Designing a minibinder against a SLAP domain-containing protein

The surface covered by the starting binder centred on an exposed strand of the target, lined with tyrosine, valine and isoleucine side chains and flanked by loops and neighbouring strands. The target was a SLAP domain-containing protein from Companilactobacillus keshanensis, possibly a single domain of it, and the binder had 71 residues. No experiment underlies the structures or binding outcomes described here; all are computed predictions.

Target sequence: MIRLQLAPNSDWKNDKKMVLDGVTYYRVSTNAWVKASDVYIYVYNKSKVRVNPDKNTRVIKPTGKLTDRALESSTDWKTDRYATINNEMYYRVSTEGFVKASEVHEYK

Starting binder: MSEVEQLAEGILKAVANGYRRVEVGAILVKDSDEPKKANVFEFDPDFDPNSEENRELVRELAREFLKAIAQ

Here is the predicted structure of the unmutated complex.
Amino acid sequence: MIRLQLAPNSDWKNDKKMVLDGVTYYRVSTNAWVKASDVYIYVYNKSKVRVNPDKNTRVIKPTGKLTDRALESSTDWKTDRYATINNEMYYRVSTEGFVKASEVHEYK
Amino acid sequence: MSEVEQLAEGILKAVANGYRRVEVGAILVKDSDEPKKANVFEFDPDFDPNSEENRELVRELAREFLKAIAQ
């Protein structure tokens, strides 16, 4: 990762993010930033999801990259995290495997 | 849906599932097991996640968490 600081005198205390060359950054310390694309935000929630009946759902990595795996429609999977990846909501179904929240439904 | 709204929705889903202590965290995408920052939000037993007033409160909590990961 490239660490970038816009200016030493900018009032970054009130700025929760910045955009540099079209890339959004979050500030993680006084002089350190991470790209928004290098982080995902999650809520811990153990639950169950069923893939919607209309089609299989593709599994992505937390980086947003598609894998060669898909979960079959109408099948049931355990989940433990809701996550925001690429400005969309996902459920974690394996260590590094996520499915779109819009393509499954959560149940108890 | 904004980042604040997405996070708030996740918190509200956990509360609707019965959690009253809800862990929220930020993880580097290359390190899926160790959060960079995490908070636990605690909700009273009678907190109603379907009340619009309460949903707005959770949006404010989400906003504050997103501020905190910048520090």

The binder's first strand and the following loop paired with the target backbone from Asp38 to Tyr44, while its first helix lay across target Ile41, Asn45, Tyr82 and Met89. Each candidate was made from, and compared with, the best binder so far, called the working design. All mutations were in the binder.

1. Mutating leucine 7 to asparagine was predicted to impair binding. In the binder's first helix, Leu7 had rested against target Ile41. Asparagine only grazed target Ile41 and Val43, and the binder shifted position. A polar amide was probably a poor partner for this hydrophobic patch, and leucine stayed.

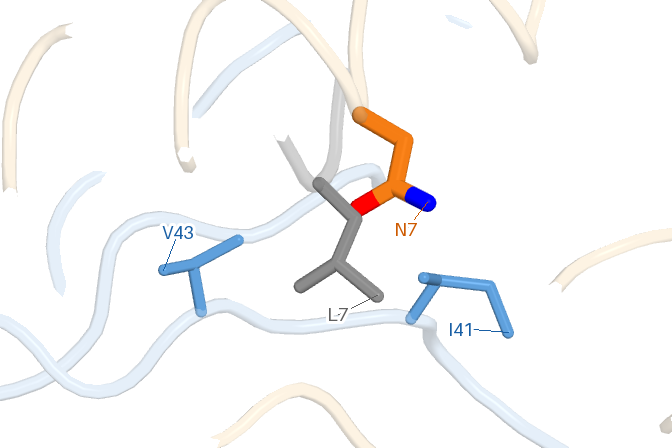
Leucine 7 to asparagine beside target Ile41 and Val43, with the old side chain gray, the new one orange and target residues blue. In every panel, a dashed line is a polar contact in that particular model; only those that persist from model to model count as bonds in the text.

2. Glycine 25 to methionine, together with valine 29 to threonine, gave a large predicted loss. Binder Gly25 had shared a backbone hydrogen bond with target Tyr42, while binder Val29 had bonded to the backbone of target Asp38 and nestled among target Val39, Tyr40, Pro62 and Thr63. The candidate could not be placed reliably, so crowding by methionine and the polarity of threonine were only possible explanations.

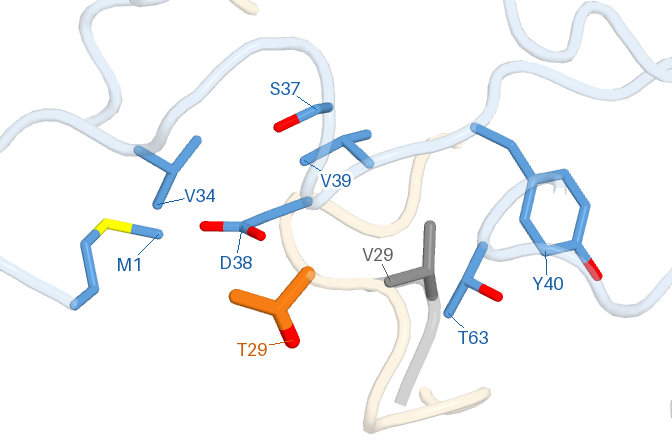
Valine 29 to threonine, overlaid on the earlier pose, near target Asp38, Val39, Tyr40 and Thr63.

3. Predicted affinity decreased with glutamate 9 to lysine and glutamate 23 to aspartate. On the binder's first strand, Asp23 kept the backbone pairing with target Tyr44 but lost glutamate's hydrogen bond to target Tyr42 and its packing against both tyrosines. Binder Lys9 merely brushed target Tyr82. The shorter reach of aspartate was a plausible cause, although it was not tested alone.

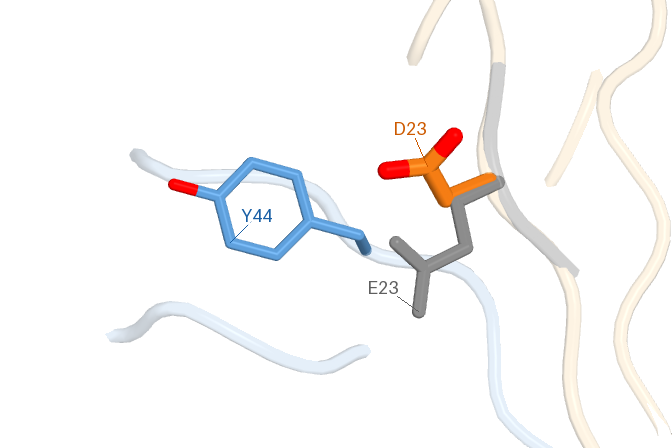
Glutamate 23 to aspartate beside target Tyr44, with the old binder overlaid on the new pose.

4. Changing phenylalanine 65 to methionine was predicted to be harmful. From the binder's second helix, the ring had contacted target Ile41, whereas methionine met target Trp12 instead. Binder Gln6 also stopped packing against target Asn87. Like the first candidate, this suggested that covering target Ile41 mattered in the starting design.

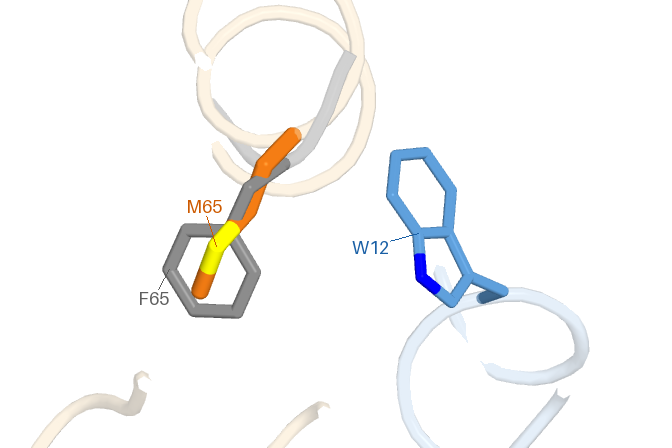
Phenylalanine 65 to methionine near target Trp12, with the old binder overlaid on the new pose.

5. Alanine 16 to tyrosine and glutamine 71 to glutamate left predicted affinity about the same. Binder position 16, in the first helix, made no lasting target contact with either side chain. The binder's terminal Glu71 gained backbone hydrogen bonds to target Asp15 and Lys16, but its Gln6 lost packing against target Asn87 and Met89. These changes may have cancelled, and neither mutation was kept.

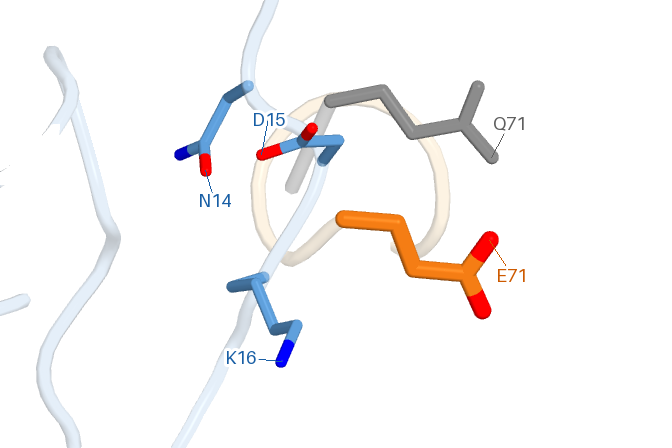
Glutamine 71 to glutamate near target Asn14, Asp15 and Lys16, shown in the new pose.

6. Combining glycine 10 to isoleucine with valine 24 to phenylalanine was predicted to impair binding severely. Gly10 in the binder's first helix had lain close to target Val43 and Tyr82, and Val24 in its first strand had leaned on the same valine. No trustworthy arrangement of the complex emerged. Either enlargement, or both, may have overfilled the space around target Val43.

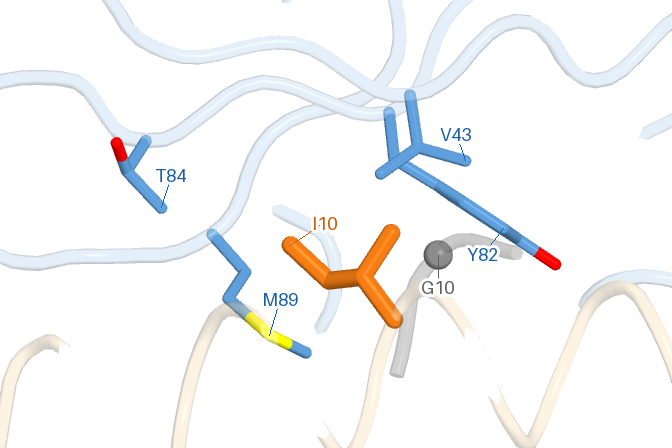
Glycine 10 to isoleucine among target Val43, Tyr82, Thr84 and Met89.

7. Glutamate 9 to lysine with lysine 13 to arginine was predicted to be harmless, without a gain. In the binder's first helix, Lys9 contacted target Met89. Binder Arg13 retained the contact with target Tyr82 and added a hydrogen bond to target Tyr91 and a salt bridge to target Glu106. The pair was not kept, but the tolerance of lysine here pointed further toward aspartate as the problem in candidate 3.

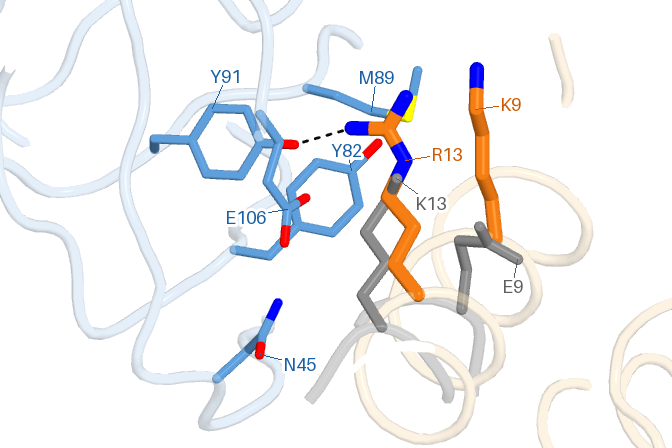
Lysine 13 to arginine and glutamate 9 to lysine near target Tyr82, Met89, Tyr91 and Glu106.

8. Pairing lysine 13 to arginine with serine 32 to phenylalanine produced no clear predicted change. Binder Arg13 repeated its polar contacts. In a binder loop, Phe32 kept a backbone hydrogen bond to target Arg81, added another to target Arg92 and lay against target Thr95 and Glu96, while binder Leu28 lost its packing with target Asp38. Exposed polar contacts may have done little more than replace bonds to water. The working design stood.

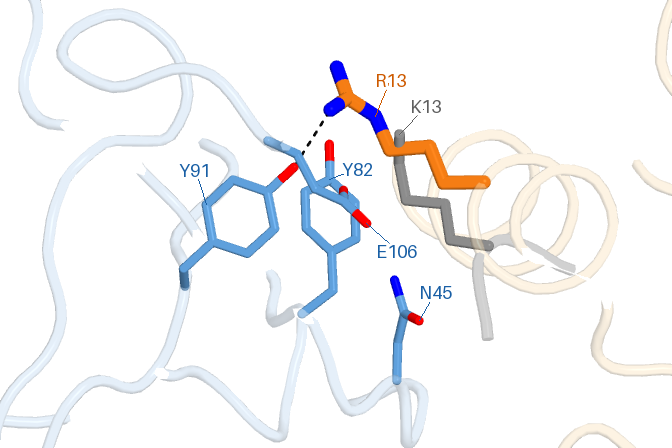
Lysine 13 to arginine beside target Asn45, Tyr82, Tyr91 and Glu106.

9. The mutation leucine 7 to isoleucine was predicted to improve binding. Both side chains contacted target Ile41. Elsewhere, binder Gln6 lost packing against target Asn87, and binder Lys13 gained a salt bridge to target Glu106, though that bridge had also appeared in candidates 3 and 5 without a gain. Isoleucine branches closer to the backbone and may have fitted the hydrophobic patch more snugly. This became the working design.

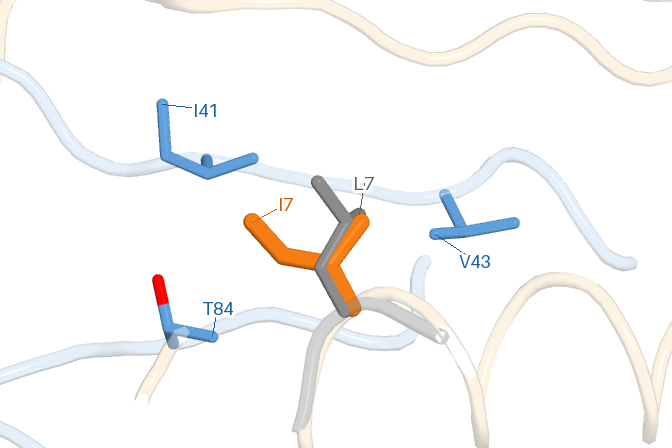
Leucine 7 to isoleucine near target Ile41, Val43 and Thr84, shown in the new pose.

10. With proline 35 to valine, predicted affinity was essentially unchanged. The proline, in a binder loop, had made no persistent target contact, and valine only skimmed target Tyr42. Binder Leu28 lost its packing against target Val34. The loop position seemed tolerant of this exchange, and proline was retained.

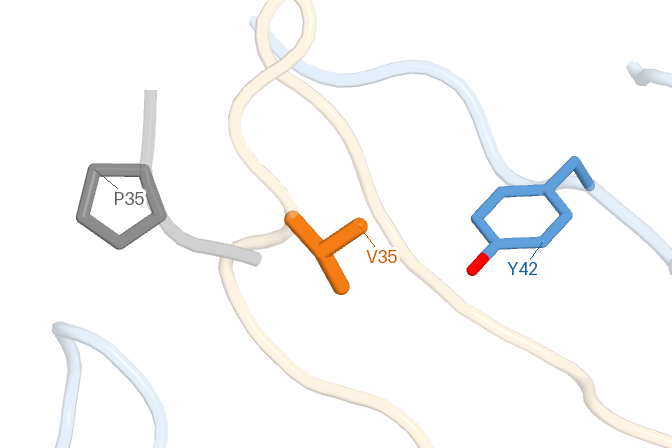
Proline 35 to valine beside target Tyr42, shown in the new pose.

11. Tyrosine 19 to phenylalanine plus valine 29 to tryptophan brought a predicted loss. Lacking the hydroxyl, binder loop residue 19 no longer hydrogen-bonded to the backbone of target Lys46. Binder Trp29 kept its backbone pairing and added a hydrogen bond to target Asp38, but gave up packing against target Val39 and Tyr40. Either the missing hydroxyl or the bulky indole could have been responsible.

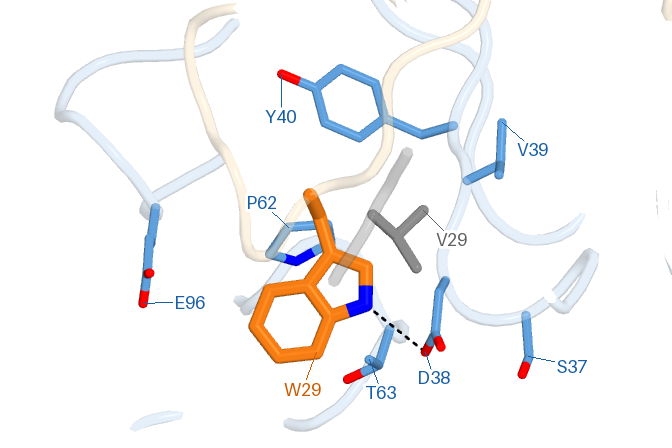
Valine 29 to tryptophan among target Asp38, Val39, Tyr40, Pro62 and Thr63.

12. Leucine 28 to lysine and phenylalanine 41 to valine were together predicted to be very harmful. On the binder's first strand, Leu28 had rested against target Val34, whereas lysine made only glancing contact with target Asp38 and Val39. Binder position 41, on the second strand, stayed loosely engaged near the target's amino terminus. A charge beside hydrophobic residues may have been costly, although the smaller side chain at 41 could also have contributed.

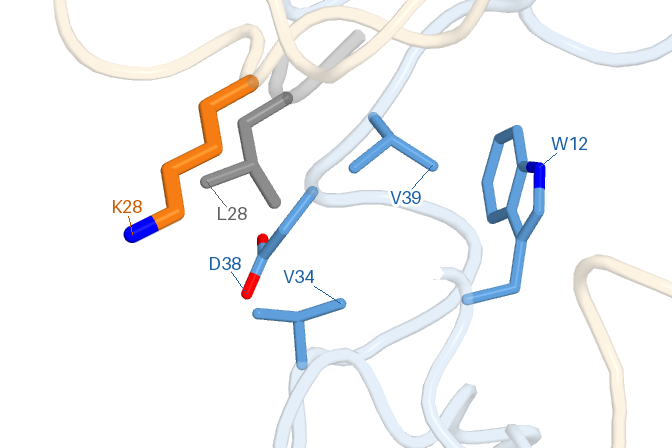
Leucine 28 to lysine near target Trp12, Val34, Asp38 and Val39.

13. On its own, leucine 28 to isoleucine sharply decreased predicted affinity. Isoleucine still met target Val34 and also reached target Val28. Binder Lys30 and Asp33 gained salt bridges, while binder Val29 lost packing with target Val39 and binder Asp44 lost its bridge to target Arg3. These exchanges did not explain so large a loss, but the result suggested that leucine's particular shape mattered here.

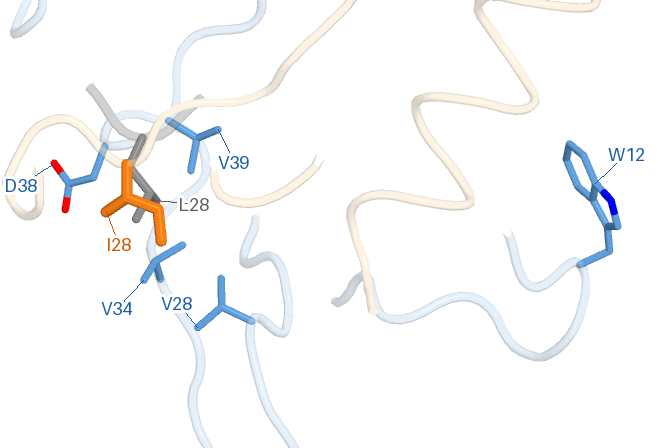
Leucine 28 to isoleucine near target Trp12, Val28, Val34 and Val39.

14. Methionine 1 to glutamate, made with glycine 25 to alanine, led to a large predicted loss. The binder's first residue gave up a faint contact with target Asn87. Binder Ala25 kept the backbone bond to target Tyr42 and now pressed against that residue, while binder Glu23 ceased to do so. Even a methyl group may have been intrusive, consistent with candidate 2, although neither candidate isolated the glycine mutation.

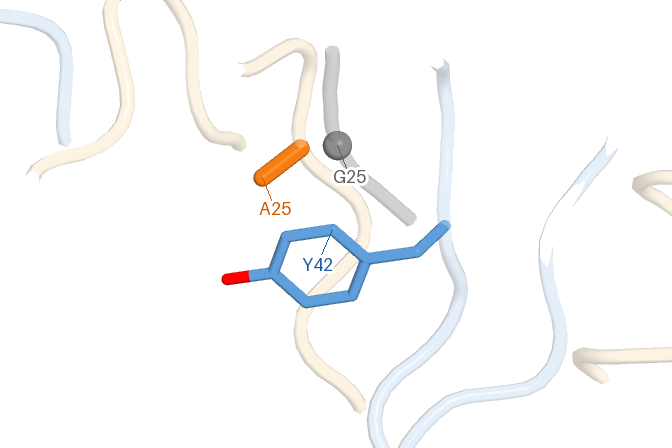
Glycine 25 to alanine beside target Tyr42.

15. Tyrosine 19 to glutamine and alanine 26 to valine yielded a predicted gain. Binder Gln19 preserved the hydrogen bond to the backbone of target Lys46 and added one to that of target Tyr44. Binder Val26 contacted target Val39, as alanine had, but offered more hydrophobic surface. Binder Asn17 also reached target Ser47, although some contacts lapsed, including binder Phe65 with target Ile41. Either mutation might have helped, and both entered the working design.

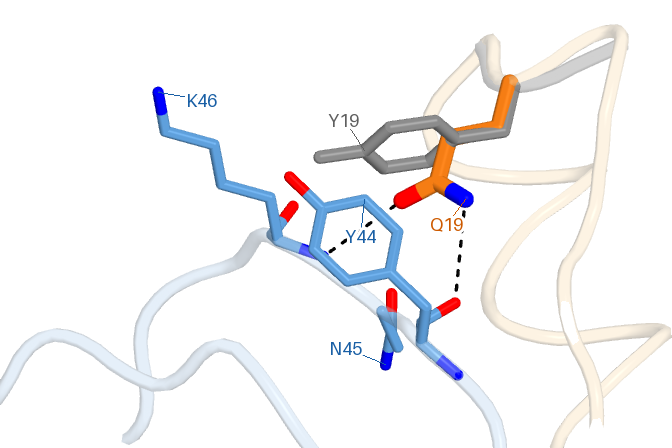
Tyrosine 19 to glutamine near target Tyr44, Asn45 and Lys46, shown in the new pose.

16. The combination of glutamate 3 to glutamine and lysine 37 to phenylalanine was predicted to be helpful. On the binder's second strand, Phe37 kept lysine's contact with target Val28 and added target Trp12, a suitable neighbour for an aromatic ring. Gln3, in the binder's first helix, only brushed target Tyr26, Ile41 and Thr84. Better packing or removal of charge could have explained the gain, and both mutations were carried forward.

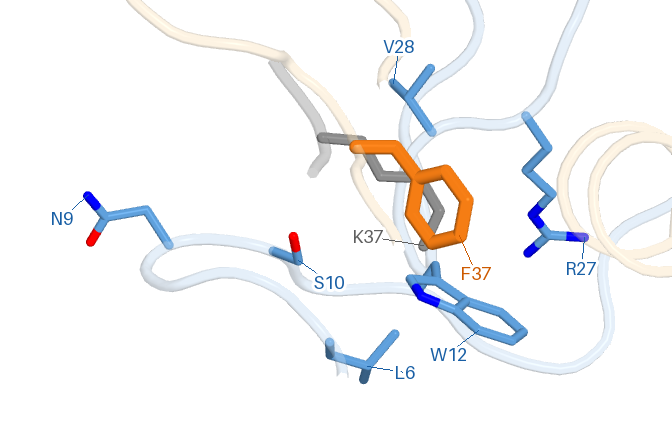
Lysine 37 to phenylalanine among target Leu6, Trp12, Arg27 and Val28.

17. Mutating phenylalanine 41 to tyrosine made no appreciable difference to predicted binding. Either ring lay against target Leu4, and neighbouring binder Glu42 gained a salt bridge to target Arg3. The hydroxyl appeared to be accommodated without benefit, so phenylalanine stayed.

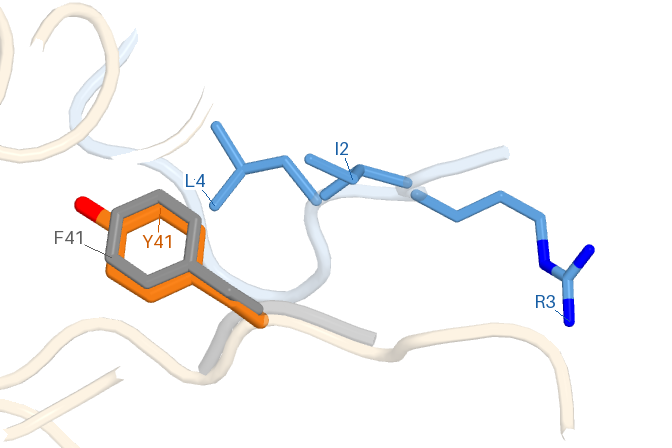
Phenylalanine 41 to tyrosine beside target Ile2, Arg3 and Leu4.

18. Returning glutamine 3 to glutamate while changing glutamate 42 to isoleucine was predicted to impair binding. Binder Glu3 formed a hydrogen bond to target Tyr26. On the binder's second strand, Ile42 kept the backbone pairing with target Arg3 and lay against target Arg3 and Gln5. The contacts gave no clear reason for the loss; removing an acid beside the arginine or restoring the charge at position 3 may have contributed.

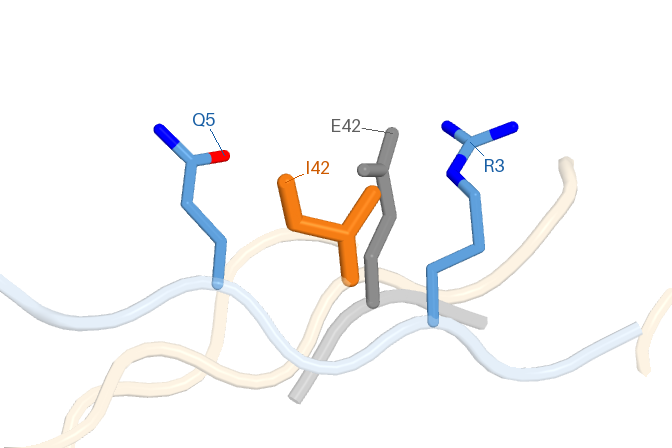
Glutamate 42 to isoleucine beside target Arg3 and Gln5.

The best design overall was candidate 16, a large predicted gain over the start. It carried glutamate 3 to glutamine, leucine 7 to isoleucine, tyrosine 19 to glutamine, alanine 26 to valine and lysine 37 to phenylalanine.

Final binder: MSQVEQIAEGILKAVANGQRRVEVGVILVKDSDEPKFANVFEFDPDFDPNSEENRELVRELAREFLKAIAQ

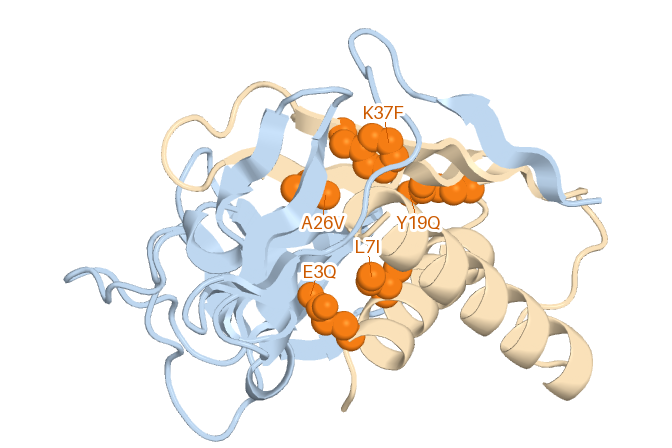
The final complex, with the target pale blue, the binder pale orange and side chains that differ from the start as orange spheres.

The predictions favored a binder that paired its backbone with two stretches of this target. In the confidently modelled final interface, binder residues 23 to 29 ran along target Tyr44 to Asp38, and binder residues 38 to 44 ran along target Ala7 to Met1. Along the first stretch, the favored binder residues were a long glutamate at 23 reaching target Tyr42, glycine at 25, leucine at 28 and compact valines at 24, 26 and 29. Of these, only Leu28 was tested alone.

Around the strands, the predictions favored hydrophobic cover: isoleucine at binder position 7 against target Ile41 and, on evidence from a paired mutation, phenylalanine at 37 against target Trp12 and Val28. They also leaned toward a hydrogen-bond donor such as glutamine at binder position 19, facing the backbone of target Tyr44 and Lys46. They argued against asparagine at binder position 7, isoleucine at 28 and methionine at 65, and less directly against charge at 28, a shorter acid at 23 or added bulk at 10, 24, 25 and 29. Extra salt bridges and hydrogen bonds were not in themselves a reliable route to higher predicted affinity.